# Tuning a helical minibinder against a YCII-related protein

The target is a bacterial YCII-related domain-containing protein: MAQYLLSVVTPGSGTGEHPVPTPEQLEPIMARVAALQSDMREAGVWVFSGGLEAPSTATVLRPADDGGLLTVDGPFAEGKEYLGGLTVIDVADLDAALDWAGRTVAAIGLPIEVRPFAW

The starting design is a 76-residue minibinder: SEFEEAKRDLLKALDEAERMLDAGASKPELRVIAIFLNQYYERYEHARAKHGPPPDEEIVARFERVKSRLREVLRQ

Backbone model:
């Protein structure tokens, strides 16, 4: 058994490549995601889920040259996509993780990055 | 227009989020609306900045109130 991080990749403004669902399209998405989370729990694979606030709320602390701290508003790296939320699952192998991730893509309509935990 | 469409979508999403919060919707459902609400707001702000209308204080305040309610419910 191994743990995998499933990250919901959220497109930034103005990309155009990842159309935002209309508000009317959200209700079926919510129903599918709720059902999927129920399936994960019944299968015993769900460990944790969390949603993140927008990258504009992030703060980065860096070491300063004088041994103190530099505090900078904004995300660690700026990009056209950002981490919107995550789920941790505990499954047999990568193939099982990719199966759950594929179901997650089908449910939410956003890209999912699968990354194994090293420990 | 891009701005008017983005504004309409944001306002509808705020209506839905408030309805769901008032109705005691499940956490998985609230997580979904929270993710997409961030996208609607970012899209609205991007279009606003691009096309020039000043910030709408009522929309900003409403968005912040809904986010605060979502955060309160979704916190363990």
């Amino acid at each position: 058994m191994a743990q995998y991080l499933l990250s919901v990749v959220t497109p930034g403004s103005g990309t155009g490549e990842h159309p935002v669902p209309t508000p009317e399209q959200l209700e079926p998405i919510m129903a599918r995601v709720a059902a999927l989370q129920s399936d994960m729990r019944e299968a015993g694979v769900w460990v944790f889920s969390g949603g993140l606030e927008a990258p504009s709320t992030a703060t980065v602390l860096r070491p300063a040259d004088d041994g103190g701290l530099l505090t900078v508003d904004g995300p660690f790296a700026e990009g056209k996509e950002y981490l919107g939320g995550l789920t941790v699952i505990d499954v047999a192998d990568l193939d099982a993780a990719l199966d759950w991730a594929g179901r997650t893509v089908a449910a939410i309509g956003l890209p999912i990055e699968v990354r194994p935990f090293a420990w | 227009s891009e701005f008017e469409e983005a504004k309409r979508d944001l306002l509808k999403a705020l209506d839905e989020a408030e309805r769901m919060l008032d109705a005691g919707a499940s956490k998985p459902e609230l997580r979904v609306i929270a993710i997409f609400l961030n996208q609607y707001y970012e899209r609205y702000e991007h279009a606003r900045a691009k096309h020039g209308p000043p910030p709408d204080e009522e929309i900003v305040a409403r968005f912040e109130r809904v986010k605060s309610r979502l955060r309160e419910v979704l916190r363990q």

The binder's first helix lies against a target helix bearing Pro23, Glu24 and Met30. Its second helix runs from target Gln37, across a nonpolar patch around Leu26 and Ile108, to the loop holding Ser13. Its third helix pairs Lys67 and Arg71 with target Glu53.

All structures and effects here come from computational predictions, not measurements. Each round makes a replacement in the best design so far, called the reference.

## Round 1: Glu16Leu

Binder Glu16, on the first helix, only grazes target Met30. Glu16Leu is expected to raise affinity greatly, and it becomes the reference. The leucine settles against target Leu26 and Glu27, while binder Tyr40 loses a hydrogen bond to the backbone of target Thr22. The gain likely comes from covering nonpolar surface and removing a negative charge beside Glu27.

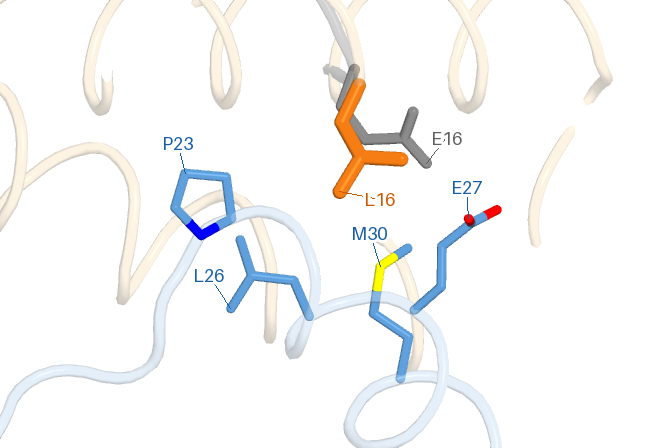
Glu16Leu, with the old side chain in gray, the new one in orange, and target Pro23, Leu26, Glu27 and Met30 in blue. Throughout, dashed lines are the polar contacts of just the one model drawn; the discussion ignores those that don't recur across predictions.

## Round 2: Asp9His

Earlier on that helix, binder Asp9 rests on target Pro23. Relative to the reference, Asp9His is predicted to bind about the same, so it is not kept. Histidine also touches Pro23, and new contacts elsewhere, including binder Arg43 against target Val20, bring no clear benefit.

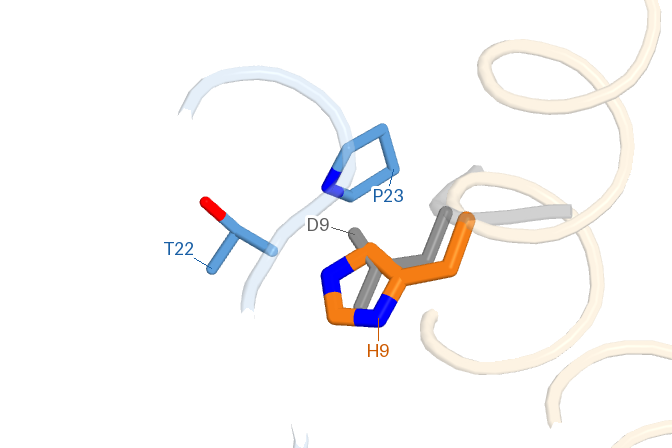
Asp9His beside target Thr22 and Pro23.

## Round 3: Gln39Leu

Binder Gln39, on the second helix, lies against target Thr10 and Pro11. For this binder, Gln39Leu helps predicted binding and is carried forward. Leucine keeps those neighbors and reaches target Val20, while its backbone hydrogen-bonds to target Tyr82. A compact nonpolar side chain probably suits this surface better than an amide, which must shed water to be buried.

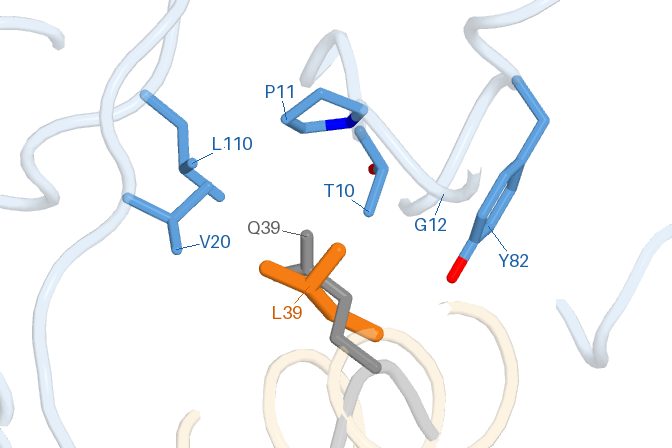
Gln39Leu among target Thr10, Pro11, Val20 and Tyr82.

## Round 4: His46Asp

Farther along the second helix, binder His46 touches target Ser13 and hydrogen-bonds to its backbone. Here His46Asp keeps modelled binding steady, and the reference stands. Aspartate stays against Ser13 without the hydrogen bond, suggesting that this bond contributes little.

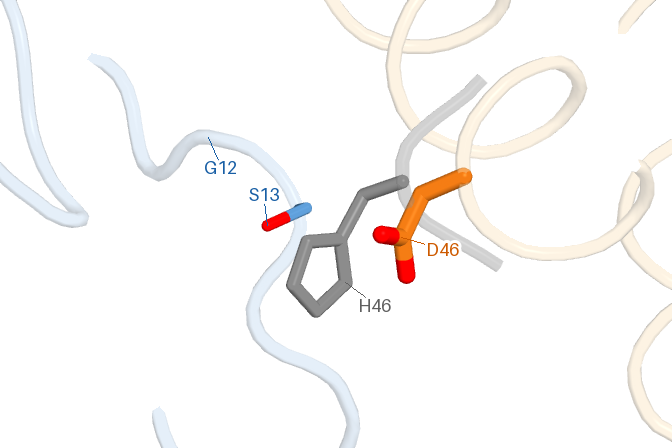
His46Asp next to target Gly12 and Ser13.

## Round 5: Leu39Trp

Binder Leu39 contacts target Thr10, Pro11 and Val20. Leu39Trp is expected to lower affinity, so leucine stays. Tryptophan keeps these partners and hydrogen-bonds to the Pro11 backbone, but the bond to target Tyr82 disappears, and binder Phe36 trades target Ile29 for Val20. The bulky ring may unsettle the surrounding fit.

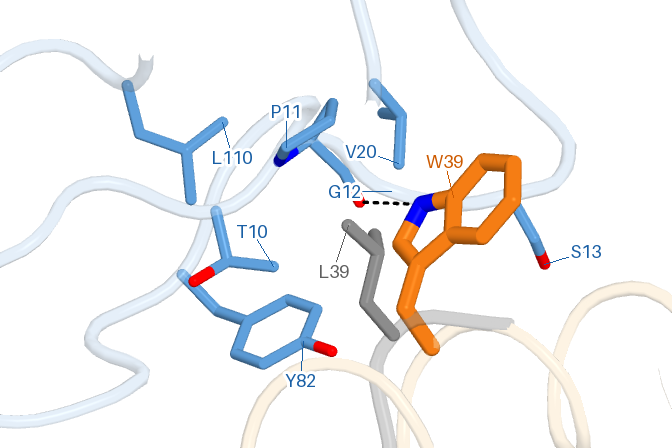
Leu39Trp with target Thr10, Pro11, Val20 and Tyr82.

## Round 6: Tyr40Leu

Binder Tyr40, on the second helix, leans on target Pro23 and hydrogen-bonds to the backbone of Pro21 and Thr22. Relative to the reference, Tyr40Leu is predicted to bind far worse and is dropped. Leucine touches only target Val20. It lacks tyrosine's reach and hydroxyl group, which together probably anchor this target loop.

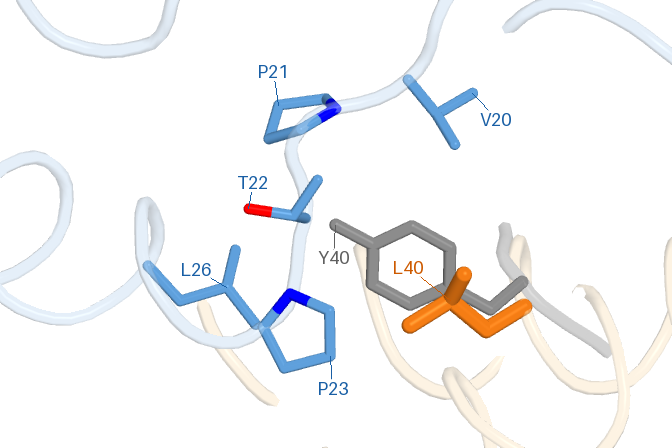
Tyr40Leu near target Val20, Pro21, Thr22 and Pro23.

## Round 7: Val32Tyr

Binder Val32, on the second helix, sits against target Met30 and Val33. Val32Tyr is computed to be roughly binding-neutral, and valine remains. The ring keeps both partners and extends to target Ile108, while binder Glu42 leaves target Tyr82. There seems to be room for a larger residue, but little reward for filling it.

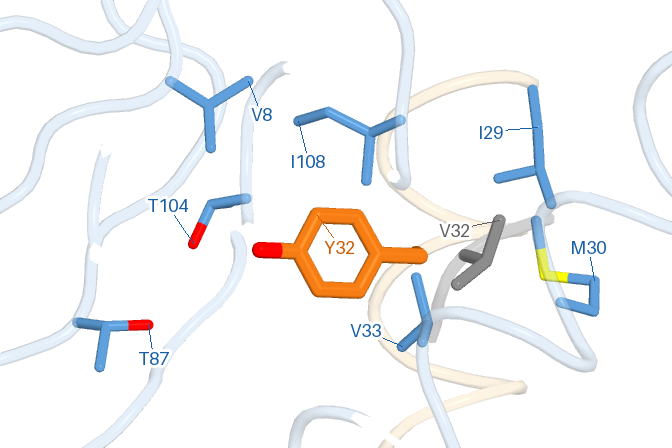
Val32Tyr among target Ile29, Met30, Val33 and Ile108.

## Round 8: Arg43Lys

Binder Arg43, on the second helix, lies along target Gly12 and Gly14 and hydrogen-bonds to the backbone at Pro11 and Gly12. Here Arg43Lys keeps predicted binding steady and is not adopted. Lysine finds no lasting partner on the target. Either arginine's contacts matter little, or gains elsewhere compensate, such as a hydrogen bond from binder Arg31 to target Gln37.

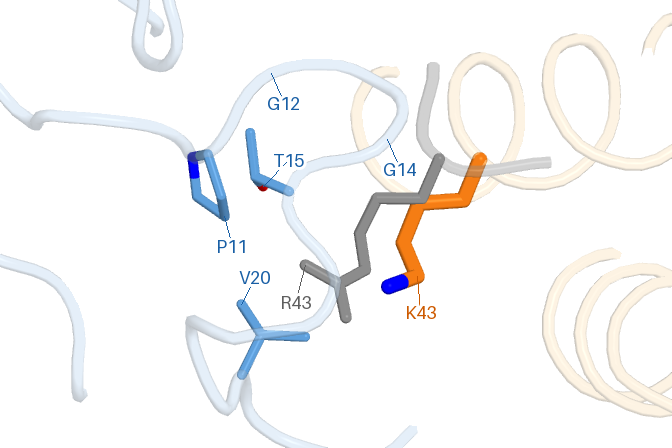
Arg43Lys beside target Pro11, Gly12 and Gly14.

## Round 9: Leu16Phe

Back on the first helix, binder Leu16 covers target Leu26 and Glu27. Leu16Phe is expected to leave affinity intact, and the reference is unchanged. Phenylalanine holds those contacts and adds target Met30. Leucine apparently already supplies most of what a nonpolar residue can offer here.

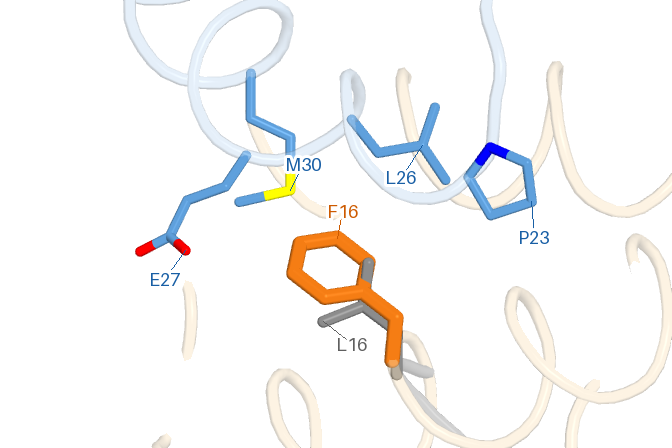
Leu16Phe with target Leu26, Glu27 and Met30.

## Round 10: Val32Pro

This round returns to binder Val32, the neighbor of target Met30 and Val33. Relative to the reference, Val32Pro is predicted to bind worse and is set aside. Proline touches the same residues, but binder Glu29 loses target Met30 and binder Glu42 loses target Ala54. Unlike valine or tyrosine, proline cannot donate a backbone hydrogen bond, so it may distort the helix.

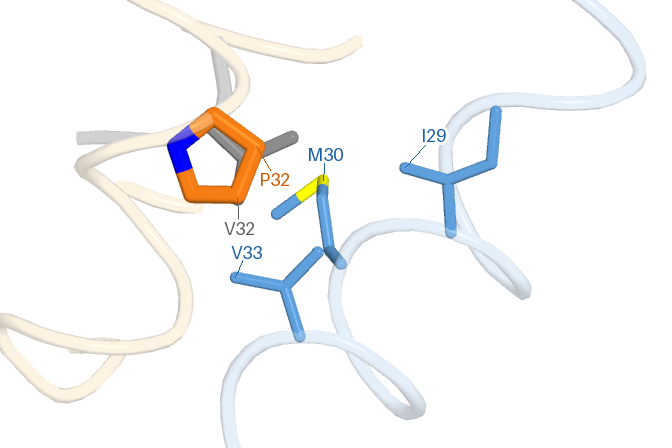
Val32Pro near target Ile29, Met30 and Val33.

## Round 11: Glu42Asp

Binder Glu42, on the second helix, meets target Gly12, Ala54 and Tyr82. For this binder, Glu42Asp is modelled as binding-neutral, so glutamate stays. The shorter residue instead hydrogen-bonds to the side chain and backbone of target Ser13, perhaps an even exchange.

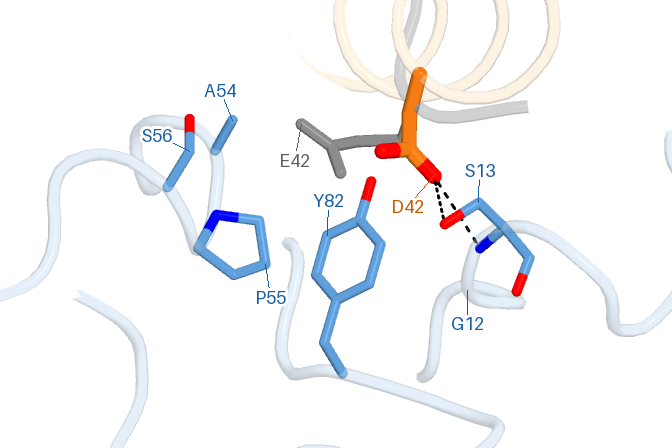
Glu42Asp among target Gly12, Ser13, Ala54 and Tyr82.

## Round 12: Glu29Lys

Early in the second helix, binder Glu29 rests against target Met30. Here Glu29Lys leaves computed binding about level and is not kept. Lysine touches Met30 too. The contact probably relies on the carbon stem that both side chains have, which would explain why reversing the charge matters so little.

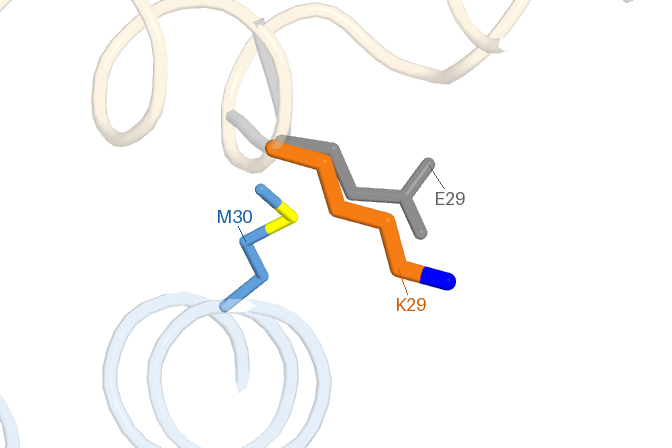
Glu29Lys beside target Met30.

## Round 13: Phe36Ile

Midway along the second helix, binder Phe36 nestles among target Pro21, Leu26, Ile29, Ile108 and Leu110. Phe36Ile is expected to lower affinity sharply, and phenylalanine is retained. Of those partners, isoleucine reaches only Pro21 and Leu26. Although nonpolar, it appears too short to fill the pocket.

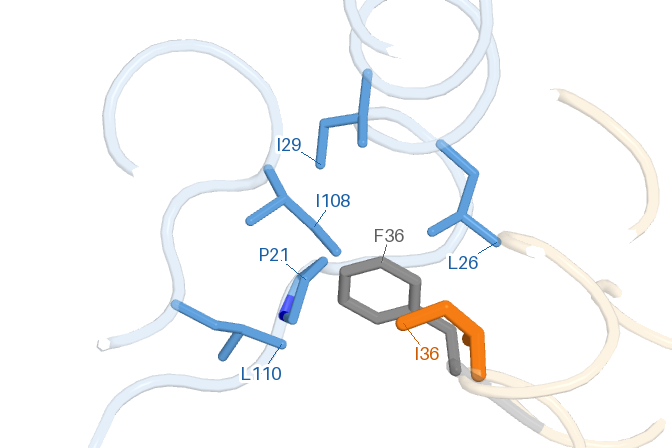
Phe36Ile with target Pro21, Leu26, Ile29, Ile108 and Leu110.

## Round 14: Ala13Val

Binder Ala13, on the first helix, just brushes target Pro23. Relative to the reference, Ala13Val is predicted to bind better, and it is carried forward. Valine fits against target Pro23 and Leu26, and its extra methyl groups plausibly close a small gap. Contacts also shift farther away, where binder Arg31 gains a hydrogen bond to target Gln37.

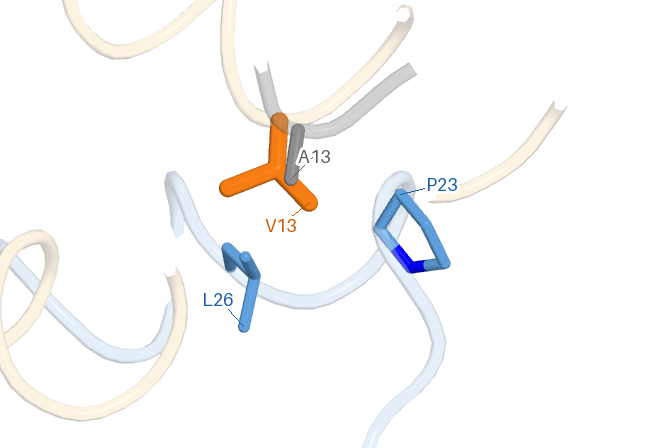
Ala13Val next to target Pro23 and Leu26.

## Round 15: Pro28Asn

Near the start of the second helix, binder Pro28 lies against target Ala34 and Gln37. For this binder, Pro28Asn severely hinders predicted binding and is discarded. Asparagine keeps both neighbors, but binder Arg31 loses target Gln37 and Ser49. Proline's rigid ring may position this end of the helix, though the contacts alone do not explain so large a drop.

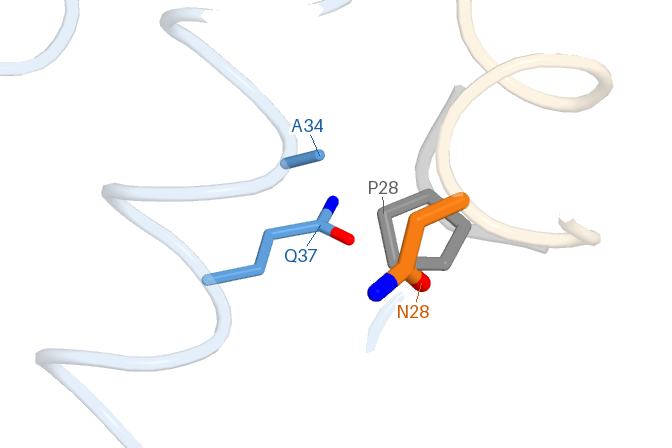
Pro28Asn beside target Ala34 and Gln37.

## Round 16: Ile33Leu

Binder Ile33, on the second helix, touches target Met30. Here Ile33Leu lowers modelled binding, so isoleucine stays. Leucine still meets Met30, while binder Arg31 again loses target Gln37 and Ser49. Different branching may alter how the helix sits, but the local contacts reveal no clear cause.

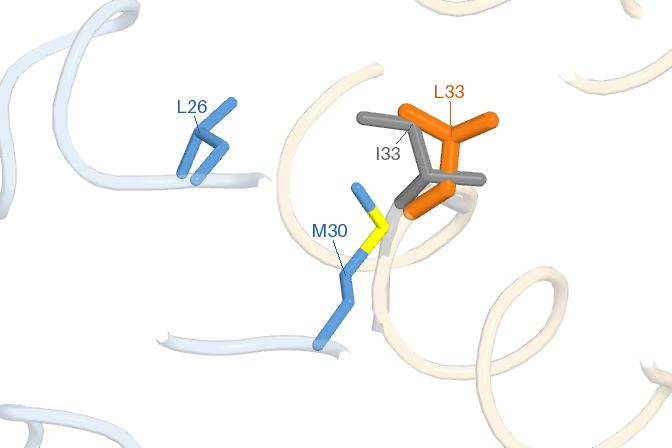
Ile33Leu near target Leu26 and Met30.

## Round 17: Leu16Lys

Binder Leu16 lies over target Leu26 and Glu27. Leu16Lys is expected to lower affinity greatly and is not adopted. Lysine keeps both contacts and even forms a salt bridge with Glu27. Since glutamate also fares poorly here, the likely problem is partly burying a charge of either sign, a cost the salt bridge does not seem to repay.

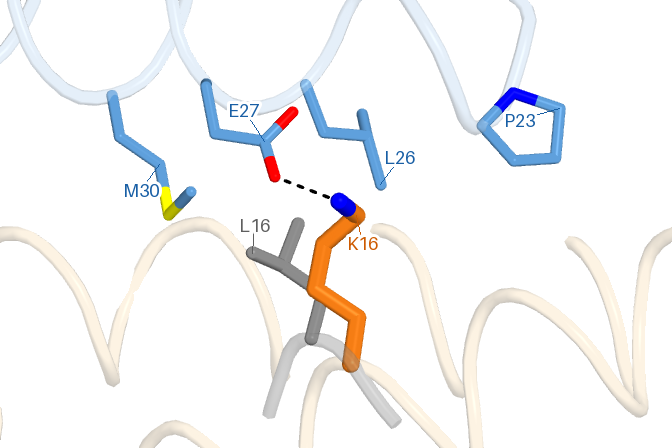
Leu16Lys with target Leu26, Glu27 and Met30.

## What this target wants from a binder

The best design combines Ala13Val, Glu16Leu and Gln39Leu, and is predicted to bind far better than the start: SEFEEAKRDLLKVLDLAERMLDAGASKPELRVIAIFLNLYYERYEHARAKHGPPPDEEIVARFERVKSRLREVLRQ

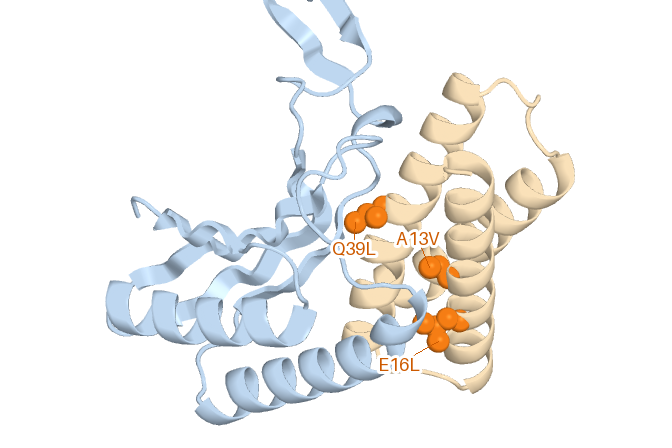
The final complex, with the target in pale blue, the binder in pale orange, and the side chains that differ from the start as orange spheres.

The predictions favor nonpolar coverage of the target surface around Pro23, Leu26 and Met30. On the binder's first helix, that means valine over alanine at position 13, and leucine or phenylalanine at 16. On its second helix, they favor Phe36 to fill the nonpolar pocket, Tyr40 to hydrogen-bond to the target backbone, and a medium-sized leucine at 39. Binder Pro28 and Ile33 are also worth keeping, although the reasons are less certain.

Binder positions 9, 29, 42, 43 and 46 each tolerate the polar or charged alternative tried, and 32 accepts valine or tyrosine. The predictions argue against a charge at 16, shorter aliphatic residues at 36 or 40, tryptophan at 39 and proline at 32. An added contact, even a hydrogen bond or salt bridge, does not ensure better predicted binding unless the side chain also suits its surroundings.